Q: The target is mouse thioredoxin domain-containing protein 8.

Target sequence: MVKRIKNMSELKELFSDAGNKLVVVEFSAKWCGPCKTIAPVFQAMSLKYQNVTFAQVDVDSSKELAEHCDITMLPTFQMFKYTQKVTPFSRLKRVLCCLRSGPKSKMIFECHGADAKQLEKKIQELM

Starting minibinder: DEGVKLSKEDEKFLSEFSKKDRPLMRYLLKILKKHDPTFLGLKIAARQWYRKRKTKMSEKRALKLIRRVRKFYRKYKSSNSSQ

Folding the sequences together gives this model.
């Protein structure tokens, strides 16, 4: 089931509810042709991988999230995992604009475009 | 995006643009009329339009075109704001 996320508060709740599950967030828009192409496949993945949390953010309905994350192309898929092992040195990495204020869920992968094979391969790898 | 019909006024507006810019402006106007995207959405749409054609995008030029199509659309659609 793909959960629609409208703001930062809902995204934080999504991460909290996901626990240790991989979280896959798609940034999309209604006018985006490639987003329409991958939509049925993304929905099917959400049913196939019940141990993975799937979410969607519409960049026009959720302007705050999309602007904060500096989304520049669609679709964009961001994948997150909760971690309790935060080392001081790993905090030197780049600030991920949409995730710094939430639970300790870290973005572990990002990809772009309607490449369903790449997307599913990474979900299987990181789940 | 099939099903979006452009009016005579829309086509007149589009005719103000060069043959190079007109296809993008037509695309942006069509998605404006059907989906009313945000300024950010139009920026992303324009960027992807250029990327698909592997053409270098002038950010400044693209923003000018986006502002023009947005202004046209808003003025045309904001009939009740004339009070």
């Amino acid at each position: 089931m793909v959960k629609r996320i409208k703001n930062m508060s809902e995204l934080k709740e999504l991460f909290s509810d996901a626990g240790n599950k991989l979280v896959v967030v798609e940034f999309s828009a209604k006018w985006c042709g490639p987003c329409k192409t991958i939509a049925p496949v993304f929905q099917a993945m959400s049913l196939k991988y019940q141990n993975v949390t799937f979410a969607q953010v519409d960049v026009d309905s959720s302007k705050e999230l999309a602007e904060h994350c500096d989304i520049t192309m669609l679709p964009t898929f961001q994948m997150f995992k909760y971690t309790q092992k935060v080392t001081p040195f790993s905090r030197l990495k780049r600030v991920l604009c949409c995730l710094r204020s939430g639970p300790k869920s870290k973005m572990i992968f990002e990809c772009h475009g309607a490449d369903a094979k790449q997307l599913e391969k990474k979900i299987q790898e990181l789940m | 995006d099939e099903g979006v019909k452009l009016s005579k006024e829309d086509e007149k507006f589009l005719s103000e643009f060069s043959k190079k810019d007109r296809p993008l402006m037509r695309y942006l106007l069509k998605i404006l009329k059907k989906h009313d995207p945000t300024f950010l959405g139009l920026k992303i749409a324009a960027r992807q339009w250029y990327r698909k054609r592997k053409t270098k995008m002038s950010e400044k030029r693209a923003l000018k075109l986006i502002r023009r199509v947005r202004k046209f659309y808003r003025k045309y659609k904001s009939s009740n704001s004339s009070q």

A: The structures and binding effects described here are computed predictions, not measurements.

Q: The first variant pairs P37N, in a binder loop, with A45I in helix 3. P37 grazes target W31 and D60, and A45 rests against W31. What happens?

A: The modelled interaction gets far weaker, and no reliable bound arrangement emerges. Isoleucine may crowd the tryptophan, or the loop may need proline's rigidity. The starting design remains the template, the best design so far.

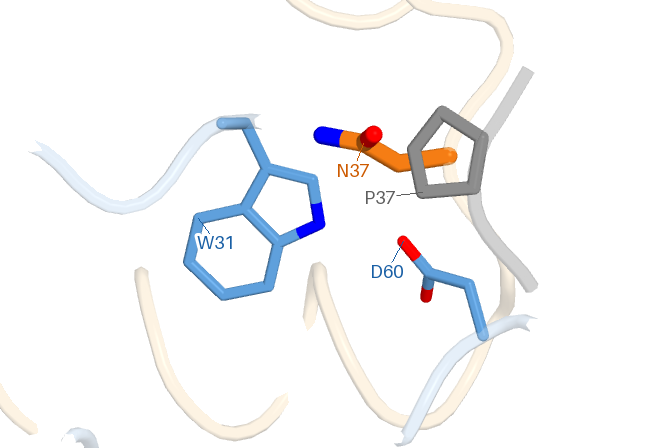
P37N near target W31 and D60, with the old side chain gray, the new one orange and target residues blue. The close-ups each come from a single predicted structure, whose polar contacts are dashed; the text goes by what most predictions agree on, which may be fewer bonds.

Q: What about I44R? This helix 3 isoleucine nestles among target W31, I71, T72, M73 and L74.

A: The variant is far less likely to bind, by the model, and cannot be placed with confidence. Burying a charge in that largely nonpolar patch is probably costly.

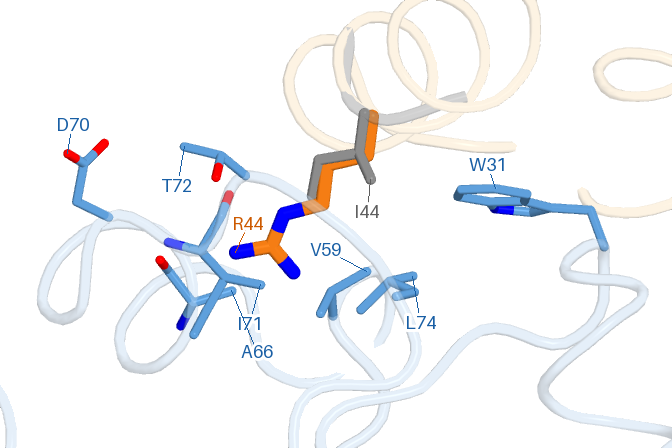
I44R laid onto the template's pose, near target W31, V59, I71, T72 and L74.

Q: Next come Y27L in helix 2 and L40R in helix 3. Y27 brushes target W31, while L40 contacts target A66.

A: Predicted binding is about the same, so the template stays. L27 has no lasting contact. R40 lies against target A66 and E67, forms a salt bridge with D70 and hydrogen-bonds to the I71 backbone. The cost of taking these polar groups out of water may offset their new bonds.

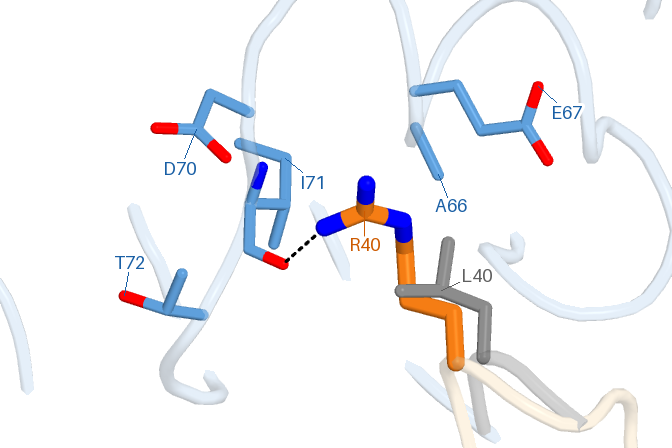
L40R beside target A66, E67, D70 and I71.

Q: And G41A, where helix 3 only skims target W31 and D60?

A: It is predicted to diminish binding sharply, leaving no dependable pose. The helix may approach the target too closely here to fit even a methyl group.

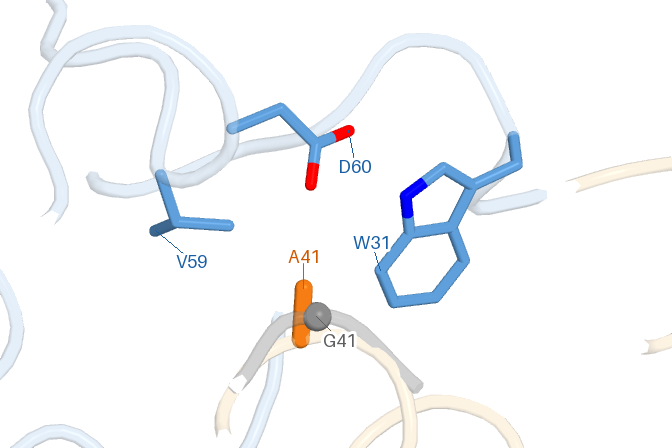
G41A with target W31, V59 and D60.

Q: How does I44M fare, replacing the isoleucine that meets target W31 and I71 through L74?

A: The modelled interaction gets weaker. Methionine reaches target V59 but loses M73. Though still nonpolar, its flexible chain probably fits less snugly than branched isoleucine.

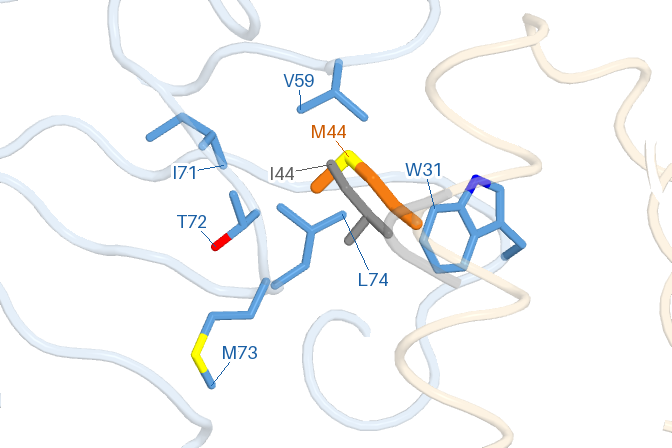
I44M among target W31, V59 and I71 through L74.

Q: What if helix 3 takes both A45T and R51H? A45 sits against target W31, and R51 just reaches target M73.

A: By the model, binding becomes less likely. T45 still meets W31, H51 has no stable contact, and target K63 trades binder T38 for L40. Threonine may be too bulky beside the tryptophan, though either edit could be responsible.

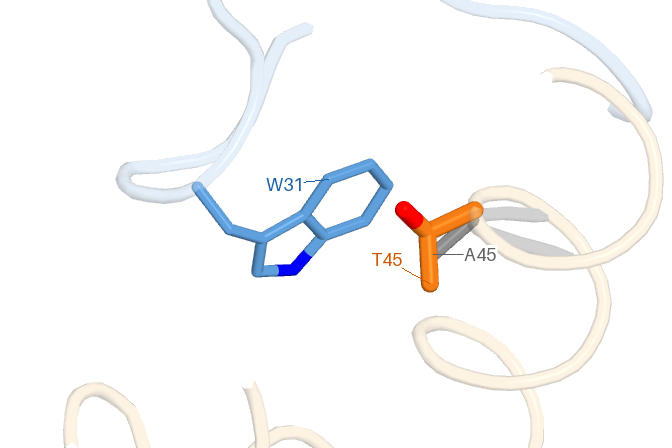
A45T beside target W31.

Q: I31V shortens a helix 2 side chain that leans on target W31. What follows?

A: The edit is predicted to diminish binding. Valine still touches W31, but with one carbon fewer it may cover less of the ring.

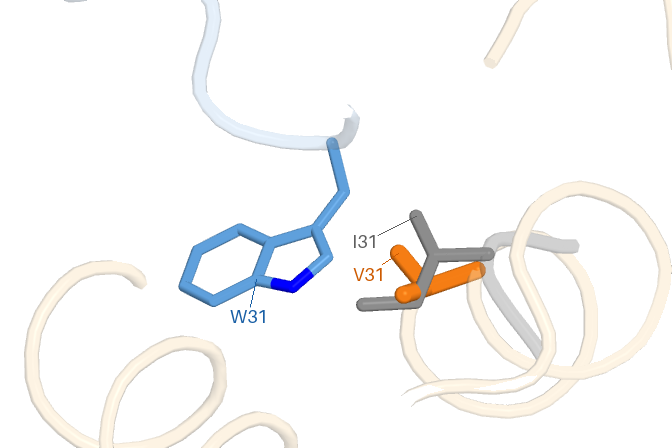
I31V next to target W31.

Q: How about L40M with A45S? These helix 3 positions contact target A66 and W31, respectively.

A: Together they weaken the modelled interaction. M40 spans target A66, E67 and I71, S45 stays against W31, and binder T38 loses target K63. Serine's hydroxyl may suit the aromatic ring poorly, but its effect is not isolated.

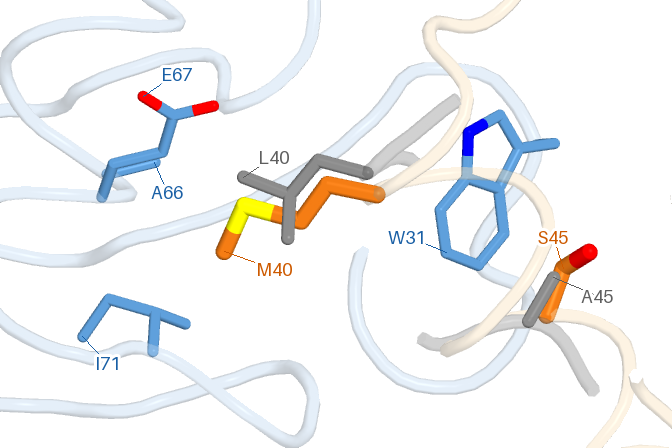
L40M and A45S with target W31, A66, E67 and I71.

Q: Now D36N joins R51H. D36, in the loop before helix 3, has no regular target partner, and R51 grazes target M73.

A: This pair is predicted to boost binding, and both edits enter the template. N36 makes no lasting contact, H51 still only grazes M73, and target K63 shifts from binder T38 to L40. The contacts do not explain the gain, and neither edit can be credited alone.

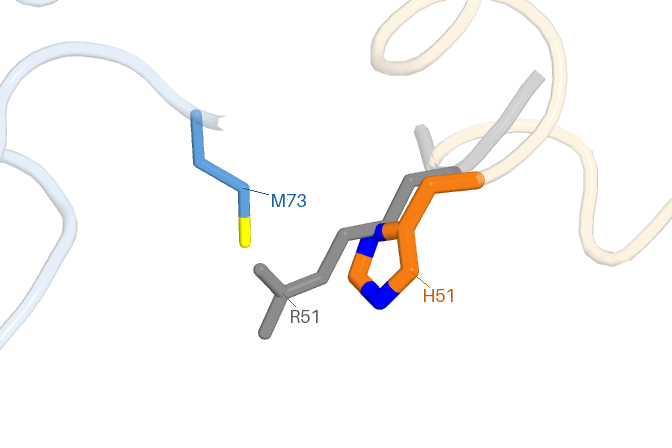
R51H near target M73.

Q: On that template, what do H35D and A45M do? H35, in helix 2, touches target K30 and W31, and A45 also meets W31.

A: The modelled interaction gets much weaker. Both new residues touch W31, and binder I44 gains target V59, but the K30 contact disappears. Losing histidine's ring, crowding position 45, or both could account for it.

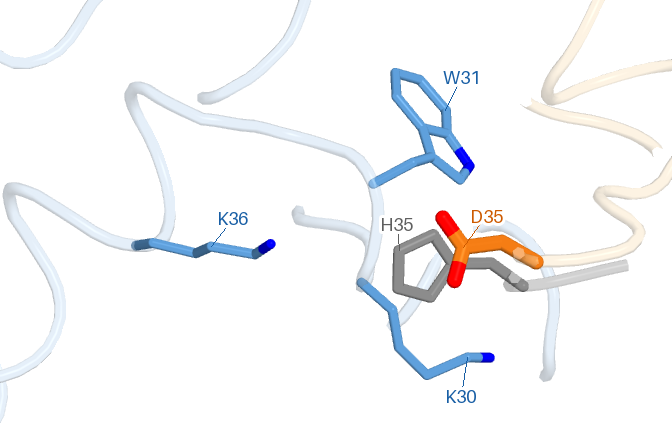
H35D with target K30, W31 and K36.

Q: And L40Y? In the current template, this leucine lies against target K63 and E67.

A: Predicted binding hardly moves, so leucine stays. Tyrosine contacts target A66 and E67 and hydrogen-bonds to the backbones of A66 and I71. These may merely compensate for what leucine provides.

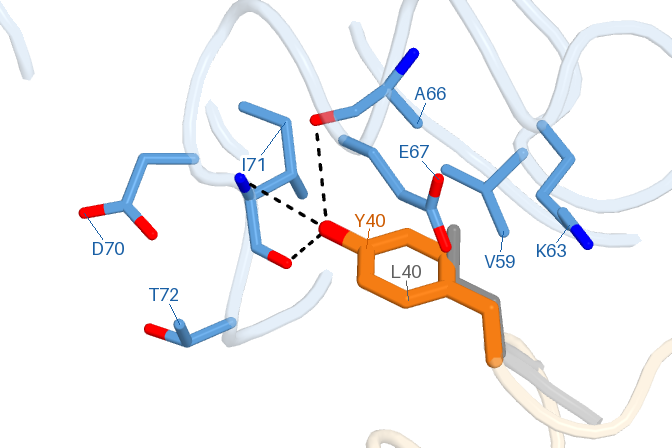
L40Y near target K63, A66, E67 and I71.

Q: What does P37L do? The loop proline now rests on target W31.

A: It makes the design far less likely to bind, by the model. Leucine keeps the W31 contact, but binder L40 loses target K63. Proline's constrained backbone plausibly holds this loop in shape.

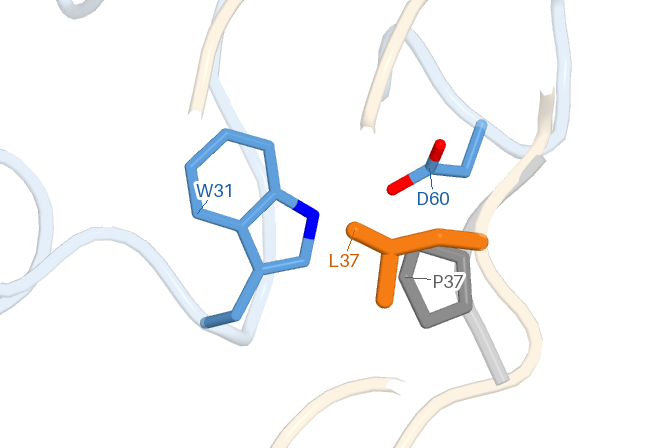
P37L beside target W31 and D60.

Q: Q48N shortens a helix 3 residue that touches target M73 and L74 and hydrogen-bonds to the L74 backbone. What is the result?

A: The modelled interaction gets stronger, and Q48N joins the template. Asparagine keeps the hydrogen bond but gives up the packing, while binder I44 gains target V59 and binder H51 settles against target M73. The shorter amide may let the helix sit closer.

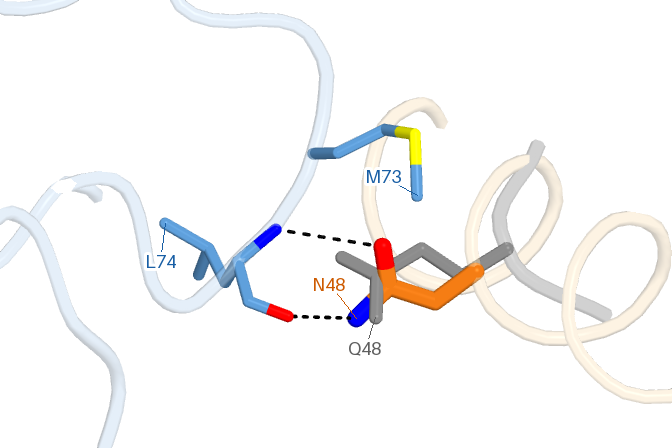
Q48N with target M73 and L74.

Q: What about T55E, at a loop position with no consistent target contact?

A: It is predicted to diminish binding. E55 also stays clear of the target, while binder P37 loses target W31. The contacts give no direct explanation.

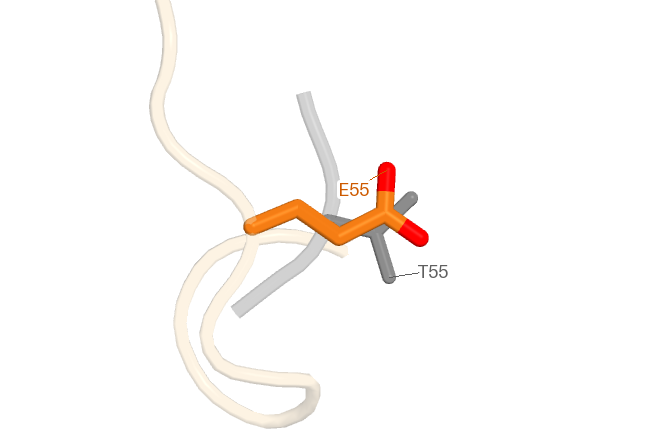
T55E, with no target residue close enough to draw.

Q: Next are T38Y and L40Q. Loop residue T38 sits against target D60, hydrogen-bonding to it through both backbone and side chain. L40 contacts target K63 and E67.

A: Binding becomes much less likely, by the model. Y38 touches target D60 and K63 without those hydrogen bonds, Q40 only brushes target I71, and binder I44 loses target V59. Losing the D60 anchor is a plausible cause, though L40Q may contribute.

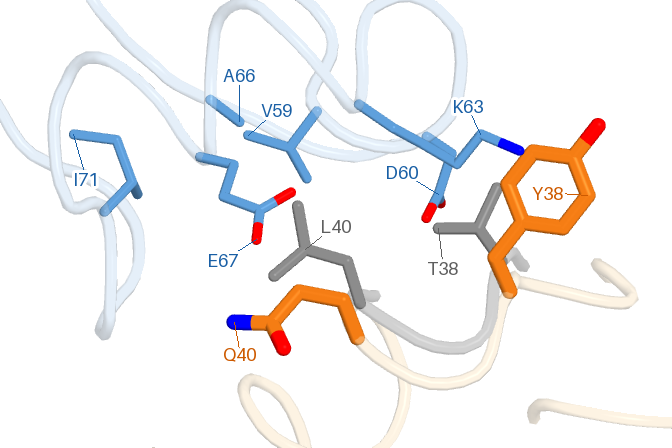
T38Y and L40Q near target D60, K63, E67 and I71.

Q: And D1E? The binder's first residue forms a salt bridge with target K36 in the starting design, but has no persistent contact in this template.

A: The modelled interaction is essentially unchanged, and D1 stays. Glutamate finds no regular partner either, perhaps because this end is mobile.

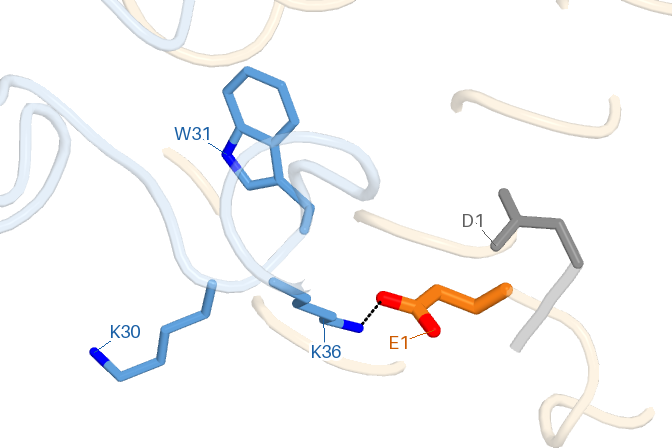
D1E with target K30, W31 and K36.

Q: How does I44V do? I44 now touches target W31, V59 and I71 through L74.

A: The modelled interaction gets weaker. Valine loses V59 and I71, although binder L40 picks up target A66. It seems too short to fill the patch.

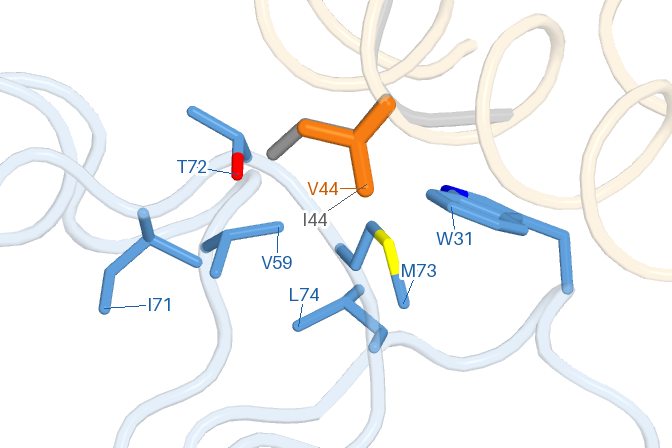
I44V among target W31, V59 and I71 through L74.

Q: What of E16Q, in helix 1, where the glutamate has no lasting target contact?

A: The variant is about as likely to bind, by the model, and the template stands. Q16 also lacks a partner, so this charge probably matters little.

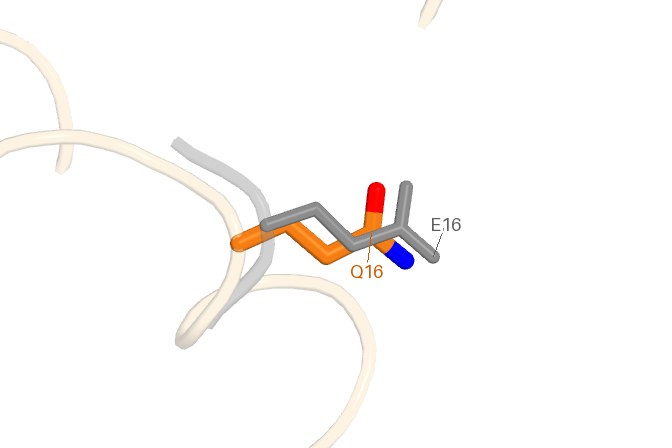
E16Q, with no target residue near enough to show.

Q: And E2S, in the binder's opening loop, also without a stable target contact?

A: Predicted binding stays about level, and the edit is not kept. Serine likewise does not engage the target, which probably explains the indifference.

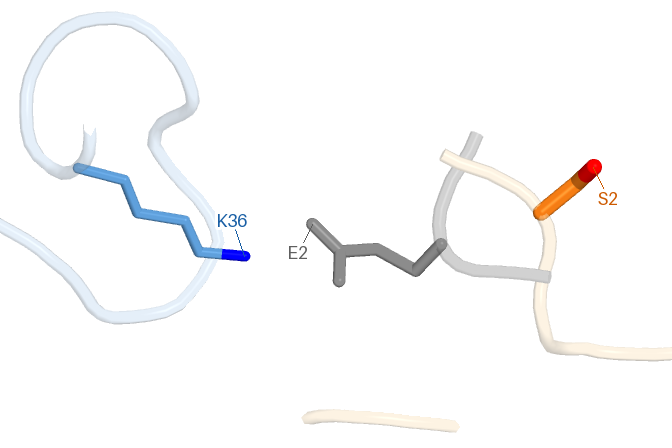
E2S with target K36.

Q: Which design comes out best overall?

A: The template carrying D36N, Q48N and R51H. Its modelled interaction is stronger than the starting design's, and its interface is confidently predicted.

Final sequence: DEGVKLSKEDEKFLSEFSKKDRPLMRYLLKILKKHNPTFLGLKIAARNWYHKRKTKMSEKRALKLIRRVRKFYRKYKSSNSSQ

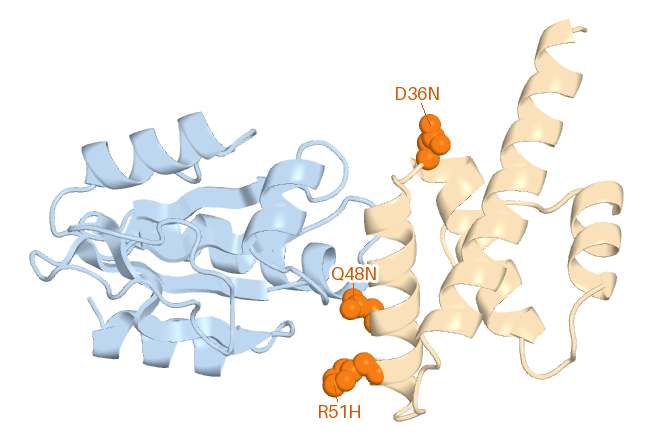
The final complex, with the target pale blue, the binder pale orange and side chains that differ from the start as orange spheres.

Q: What does this target want from a binder?

A: The predictions favor a close fit around target W31, supplied by binder I31, H35, P37 and A45, with glycine at 41. Position 44 does best with isoleucine, which spans target W31, V59 and I71 through L74.

Polar anchors complete the modelled interface. Binder T38 hydrogen-bonds to target D60, while binder R47 and N48 bond to the backbones of target T72 and L74, respectively. The shorter amide is preferred at 48. Binder N36 and H51 are favored as a pair, with H51 resting on target M73. Binder position 40 accepts leucine, tyrosine and, alongside Y27L, arginine, with no clear reward for extra hydrogen bonds.

On the binder, the predictions argue against a charged, shorter or more flexible residue at 44, valine at 31, glutamate at 55, and replacing P37 or G41. Enlarging A45 or replacing H35 or T38 also looks unfavorable, though that evidence comes only from paired edits.